Side-chain edits in a minibinder designed against an integron gene cassette protein

The target was an integron gene cassette protein from an uncultured Stenotrophomonas species, or possibly one domain of it. Its binding site combined loops, a patch of strands and neighbouring helices. The binder was a 90-residue miniprotein.

Target sequence: MELTTEQLQTLRHMLGIDKPDERAPEPYRDHYCASRGDADLDELARIGAVRLYRQCEHYDWYCTTEAGRAAAIASHRKIRLPKPKRIYSMYLHIADVHCGLTFREFLTSPDYADARSAA

Starting binder sequence: GSSGRVIVDAQIYENKKRFPKFVSISSNMFSDSAELLEEKLRKLAEYLKSEFNARIKVEEVKRDGDFAAVSFRAFVPKEKAEEILERIRQ

The predicted pose of the binder on its target:
């Protein structure tokens, strides 16, 4: 399966792994909602990287196939940000979905020691 | 409109390396009644906030007349994941 840079970016977006990471990416979602007749998703489906799993009147819902998922993970890129920026970025990722988590708590709590190390 | 149902797809994702005490639940919800979907999401958000200090991150919203679809994720304690998943699927 040969995928363009743009196609791989779409697949990484579907899995939520488009952001740089120093370690193997771990997907946290698997979906994409497209307007009916989206040529990019039609092509991804034709080559076997995604599959359609739900339709409504104007939208098609896709998820990755096993092959598309593997290609996206293999294409994951790493960017070497300074460690303070990586740690802060990790904090922001959690704070987006955790009520009341402060940066001090993130920096000091044992619950997030692994996240700080992995930054 | 319709007095339809909310159709739910949901799956648990783990990140053992960075967040071993938590999981991400990713869900897509669909309904021919946007009001029903919005109310279900509101109740779920209140449940997650009050019980688990967690929040829904809405990632995509589509609306087409009375039809609505939402994609979202929630980041929840690992030991509560199945309980929360059950609630999401109800």
């Amino acid at each position: 399966m040969e995928l363009t840079t743009e196609q791989l970016q779409t697949l990484r977006h579907m899995l939520g792994i488009d952001k740089p990471d120093e370690r193997a990416p771990e997907p946290y979602r698997d979906h994409y909602c497209a307007s009916r007749g989206d040529a990019d998703l039609d092509e991804l489906a034709r080559i076997g990287a995604v599959r359609l799993y739900r339709q409504c009147e104007h939208y098609d819902w896709y998820c990755t196939t096993e092959a598309g998922r593997a290609a996206a993970i293999a294409s994951h890129r790493k960017i070497r940000l300074p460690k303070p920026k990586r740690i802060y970025s990790m904090y922001l990722h959690i704070a987006d979905v955790h009520c009341g988590l402060t940066f001090r708590e993130f920096l000091t709590s044992p619950d997030y020691a692994d996240a700080r190390s992995a930054a | 409109g319709s007095s339809g149902r909310v159709i739910v797809d949901a799956q648990i994702y783990e990140n053992k390396k960075r967040f071993p005490k938590f999981v991400s639940i990713s869900s897509n919800m669909f309904s021919d009644s946007a009001e029903l979907l919005e109310e279900k999401l509101r109740k779920l958000a209140e449940y997650l906030k009050s019980e688990f200090n967690a929040r829904i991150k809405v990632e995509e919203v589509k609306r087409d007349g009375d039809f609505a679809a939402v994609s979202f994720r929630a980041f929840v304690p690992k030991e509560k994941a199945e309980e929360i998943l059950e609630r999401i699927r109800q």

The target offered a charged loop from D21 to H31, a largely aromatic patch around Y53 and W61, and a mostly helical surface comprising M90 to C99 and Y112 to A118. The starting binder met these mainly with its four strands and adjoining loops. Binding was never measured, and all structures and outcomes described here are computed predictions. A script made each candidate by editing the template, meaning the best design up to that point.

Introducing R55Y, E59Q and A69L gave much looser predicted binding. In the template, the binder's loop residue R55 shared a backbone hydrogen bond with target V97, while on the strands E59 formed a salt bridge with target R29 and A69 lay against target W61. The candidate could not be placed reliably on the target, so lost charge pairing and crowding by leucine remained only possible explanations.

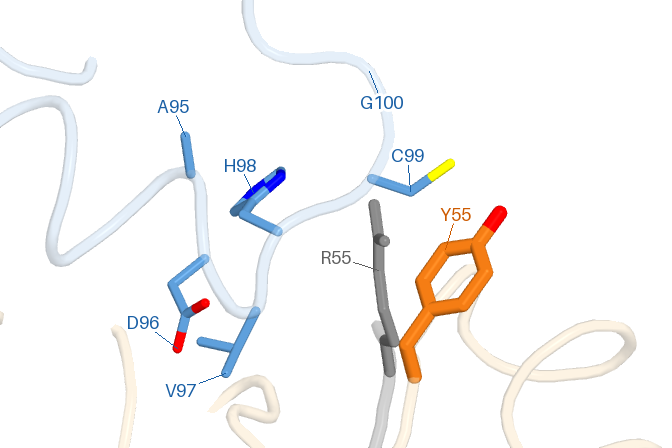
R55Y is shown near target D96, V97 and C99, with the old side chain in gray, the new one in orange and target residues in blue. The close-ups each come from a single predicted structure, whose polar contacts are dashed; the text follows the consensus of the predictions, so the two can differ.

The predicted outcome of K17G, N53S and K57Y for engagement of the target was a loss. Binder K17 had only grazed the target, but loop residue N53 had hydrogen-bonded to target C99, and K57 on the third strand had paired with target D96. None of the replacements held a steady contact, and the backbone bond from binder R55 to target V97 also disappeared. This edge of the interface appeared to have loosened.

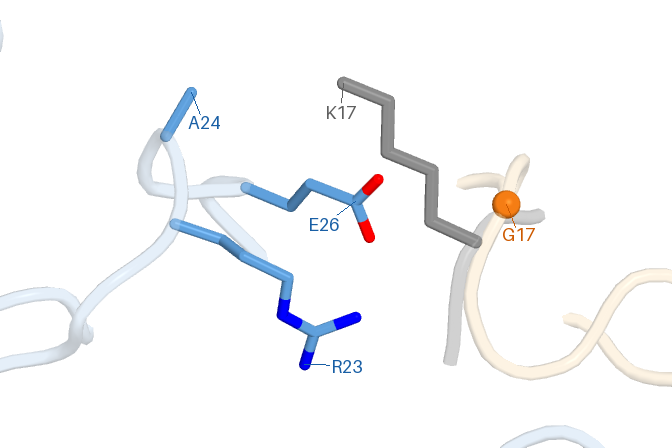
K17G is shown beside target R23, A24 and E26.

For F19L, computed binding remained about level with that of the template, which was retained. The binder's loop phenylalanine had rested against target M90, I94 and A115. Leucine kept the contacts with I94 and A115, and binder K17 gained a backbone hydrogen bond to target E26. A smaller hydrophobic side chain therefore seemed adequate for this nonpolar patch.

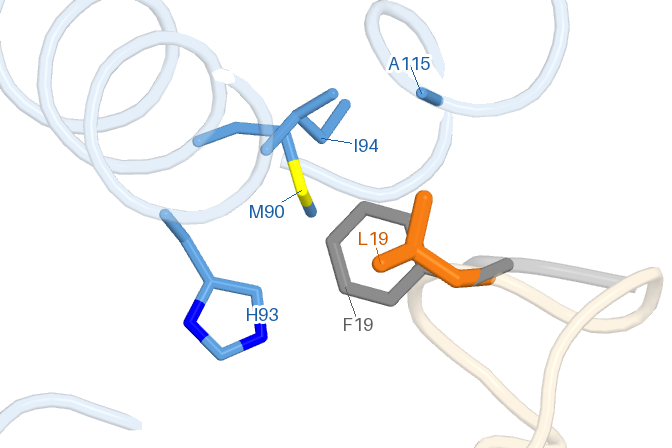
F19L is shown among target M90, H93, I94 and A115.

With Y13W, F19M, D64E and S71R engineered into it, the binder was predicted to be a looser partner. Binder Y13 had lain along target Y28, R29 and D30, F19 had covered the nonpolar patch, D64 had hydrogen-bonded to target H58, and S71 had touched target H31. Larger side chains at the three strand positions may have spoiled the fit, but no dependable model of the complex emerged to support this.

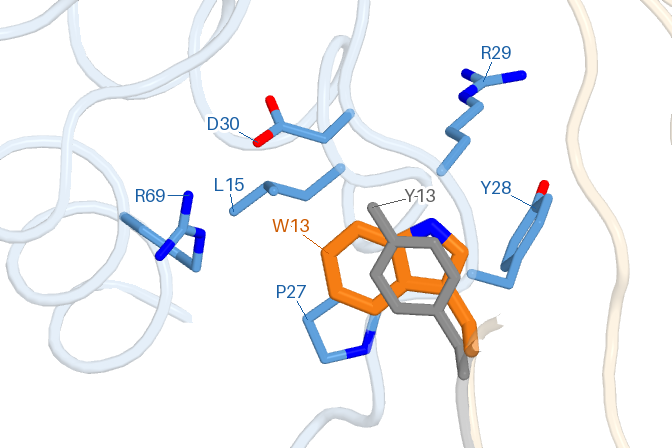
Y13W is shown with target P27, Y28, R29 and D30.

When E14N, K57A and R73V were applied, the template remained the better predicted binder. The binder's loop residue E14 had made little contact, whereas K57 and R73, on neighbouring strands, had both formed salt bridges with target D96. Alanine and valine still touched target V97 and Y28, respectively, but could not pair with a carboxylate. Depriving target D96 of these partners was a plausible cause of the decline.

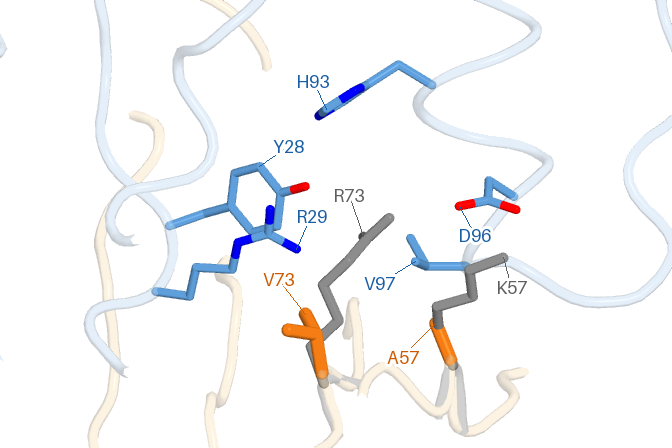
R73V and K57A are shown near target Y28, D96 and V97.

Y13R, F22L, N28L and S71K, when placed in the template, shifted predicted binding sharply for the worse. On the binder's strands, Y13 had covered the target's charged loop, F22 had met target Y112, N28 had hydrogen-bonded to target Y53, and S71 had adjoined target H31. The edits removed aromatic surface and added positive charge near target R29. Either might have hurt, but the candidate's position was too uncertain to tell.

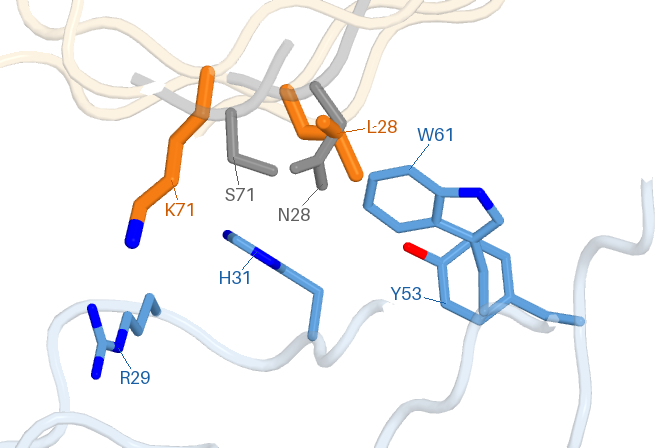
N28L and S71K are shown with target R29, H31, Y53 and W61.

Introducing I7E, N15Y and K17Y gave tighter predicted binding, and this candidate became the template. On the binder's first strand, I7 had only brushed target R54, whereas glutamate formed a salt bridge with it. In the binder's loop, Y15 kept the asparagine's contact with target E26 and also reached target H93, with which it formed a hydrogen bond. Binder Y17 settled against target R23 and E26, bonding to the latter through its backbone. Tyrosine offers a broad ring with a polar tip, which probably suited this polar surface, although the edits shared the credit.

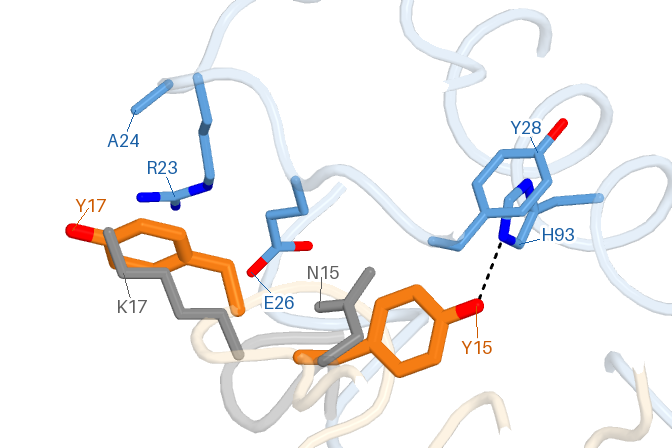
K17Y and N15Y are shown beside target R23, E26, Y28 and H93.

For Y13F, Y15D, F19H and P20I, modelled binding deteriorated greatly relative to the template. Binder F13 stayed on the target's charged loop, but D15 lost target H93 and scarcely reached target E26. Binder H19 left the nonpolar patch for target D114 and A118, while I20 took its place against target I94 and A115. Hydrogen bonds from binder Y17 and R18 to target E26 were also lost, suggesting that the loop had slipped out of its favourable arrangement.

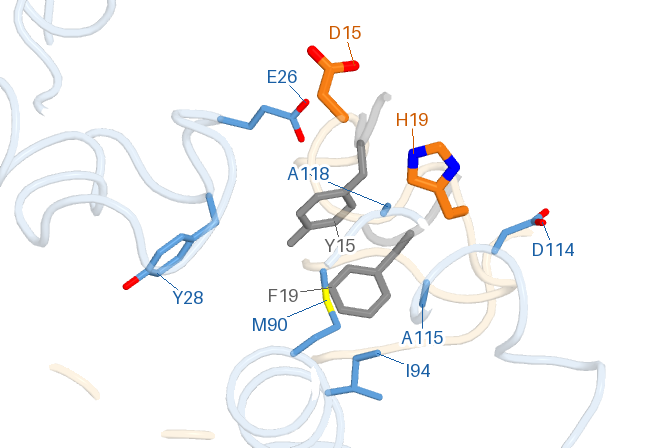
F19H and Y15D are shown with target E26, M90, I94, D114 and A118.

With E59R alone engineered into it, the binder became a far looser partner in the prediction. The glutamate, on the third strand, had formed a salt bridge with target R29 and a hydrogen bond with target H31. Arginine instead put a positive charge beside target R29, and binder S24 and S26 lost their contacts with that loop. In this template, attraction had apparently been exchanged for repulsion.

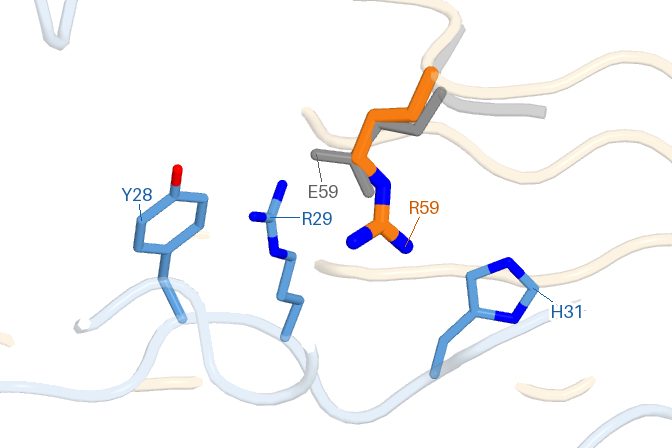
E59R is shown near target Y28, R29 and H31.

When P20K, N28R and R73Y were applied, the template was still expected to bind better. Binder K20 added a backbone hydrogen bond to target D114, and R28 preserved the bond to target Y53. Binder Y73 lay against target Y28 and V97 but lacked the arginine's salt bridge with target D96. As with the candidate containing R73V, the result pointed to the value of that charge pair without isolating it.

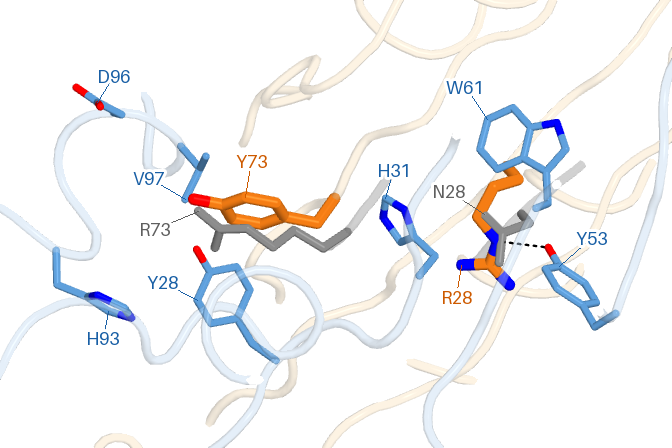
R73Y and N28R are shown with target Y28, H31, Y53, D96 and V97.

Y15H, P20R, N28L and S71L, when placed in the template, caused a large unfavourable shift in computed binding. The hydrogen bonds from binder Y15 to target H93 and from binder N28 to target Y53 vanished, as did the contact between binder position 20 and target D114. The binder docked differently, with L28 against target P84, I87 and F103, and L71 against target P84, K85 and Y88. Replacing polar strand residues with leucines may have encouraged this alternative, more hydrophobic fit.

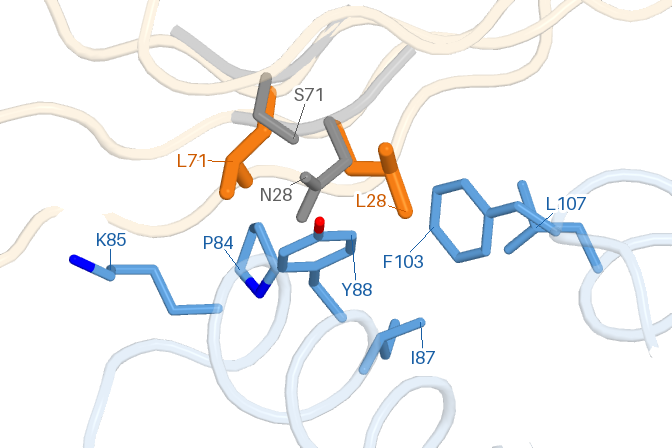
N28L and S71L are shown near target P84, K85, I87, Y88 and F103, with the template superimposed on the candidate's pose.

Introducing R55E gave tighter modelled binding, and the edit was carried forward. The binder's loop arginine had touched target V97 and C99 and shared a backbone hydrogen bond with V97. Glutamate instead bonded to the backbone of target C99, while binder N53 lost its bonds to that residue. A carboxylate is a good acceptor for a backbone amide, but this exchange of contacts did not clearly explain the gain.

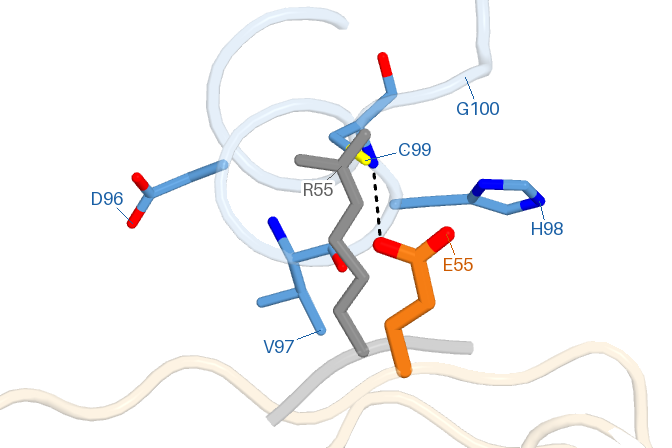
R55E is shown beside target V97, H98 and C99.

The computed outcome of R18K, M29P, N53S and K57R for engagement of the target was a heavy loss. Binder R18 had paired with target E26 and touched target M90, and binder K57 had paired with target D96, while M29 and N53 had made little or no contact. No trustworthy arrangement of the complex was obtained. Proline lacks a backbone amide hydrogen and may have disturbed the binder's second strand, although the charge-preserving swaps could also have mattered.

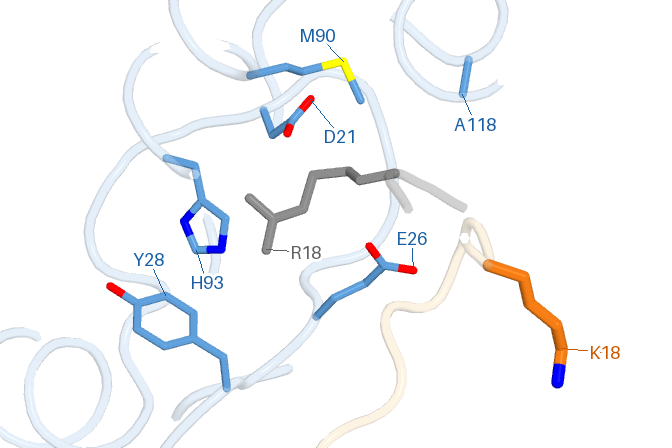
R18K is shown near target D21, E26 and M90, with the candidate superimposed on the template's pose.

For F22Y, R42K and A74L, predicted binding deteriorated relative to the template. Binder F22, on the second strand, had rested against target Y112, which the tyrosine only skimmed. Neither K42 in the binder's helix nor L74 on its fourth strand made steady contact, much like the residues they replaced. Binder R18 traded its salt bridge with target E26 for one with target D21, and binder E55 lost its bond to target C99, so the cause may have been indirect.

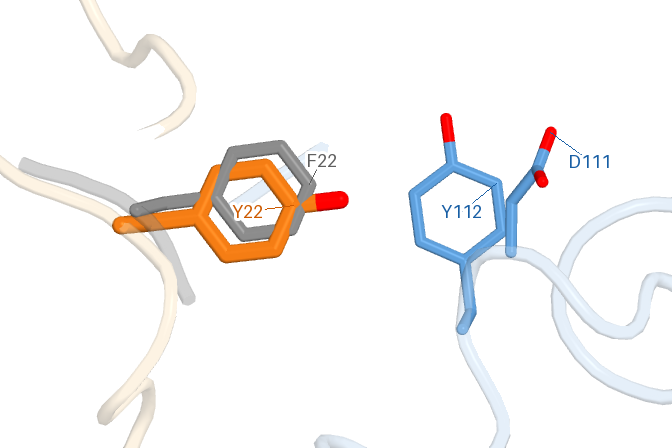
F22Y is shown with target D111 and Y112.

With Y15D alone engineered into it, the binder was expected to be a much looser partner. The loop tyrosine had spanned target E26, Y28 and H93, hydrogen-bonding to the histidine. Aspartate touched only the similarly charged target E26, and binder K16 and Y17 lost their backbone bonds to that residue. This isolated edit showed the importance of position 15, probably reflecting both lost aromatic reach and charge repulsion.

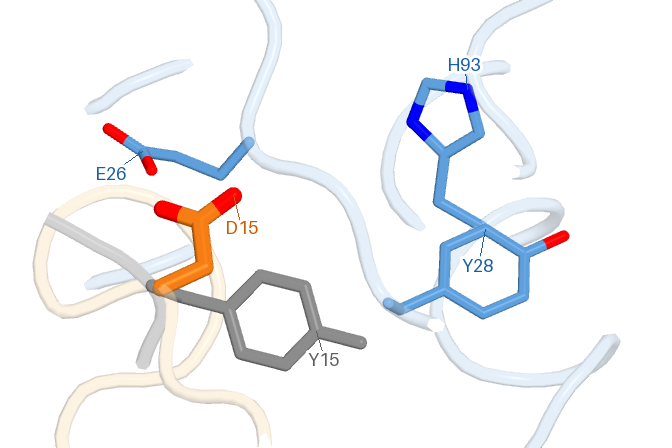
Y15D is shown among target E26, Y28 and H93.

When E7S, M29F, E59R and A74L were applied, the candidate was predicted to outperform the template as a binder and replaced it. Binder S7 gave up the salt bridge with target R54, while F29 and L74 made little or no target contact. Binder R59 abandoned the glutamate's partners, target R29 and H31, and formed a salt bridge with target D96. E59R alone had been strongly unfavourable when the arginine lay beside target R29. The accompanying edits, or the inherited R55E, may have helped it reach an acidic partner, although no candidate separated these effects.

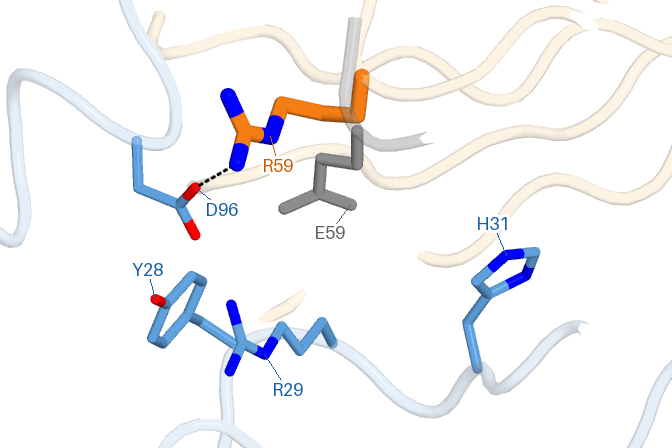
E59R is shown with target Y28, R29, H31 and D96.

This candidate was the best design overall, with a confidently modelled interface and far better predicted binding than the starting binder. Its net edits were I7S, N15Y, K17Y, M29F, R55E, E59R and A74L.

Final binder sequence: GSSGRVSVDAQIYEYKYRFPKFVSISSNFFSDSAELLEEKLRKLAEYLKSEFNAEIKVREVKRDGDFAAVSFRLFVPKEKAEEILERIRQ

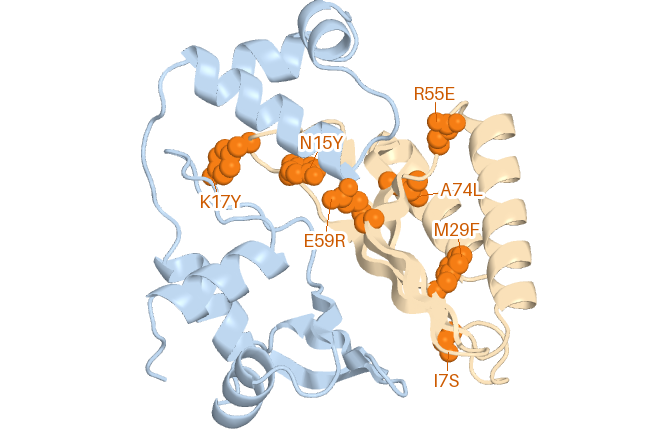
The whole final complex is shown with the target in pale blue, the binder in pale orange and side chains that differ from the start as orange spheres.

Overall, the predictions favoured a binder loop that joined target E26 to the helical surface around target H93. Tyrosine at binder position 15 had the most direct support. Beside it, the best design used Y17 against target R23 and E26, R18 to pair with target D21 and E26, and a hydrophobic residue at 19, where phenylalanine and leucine had performed similarly.

On the binder's strands, the favoured design kept Y13 on the target's charged loop, polar N28 bonded to target H31 and Y53, D64 bonded to target H58, and aromatic F30 and F67 with small A69 around target W61. None of these was tested alone. The predictions also favoured glutamate at binder position 55 and positive partners for target D96, finally supplied by binder R59 and R73. They disfavoured aspartate at 15, an unpaired arginine beside target R29, and combinations that removed salt bridges to target D96, enlarged binder positions 69 or 71, or put proline in a strand.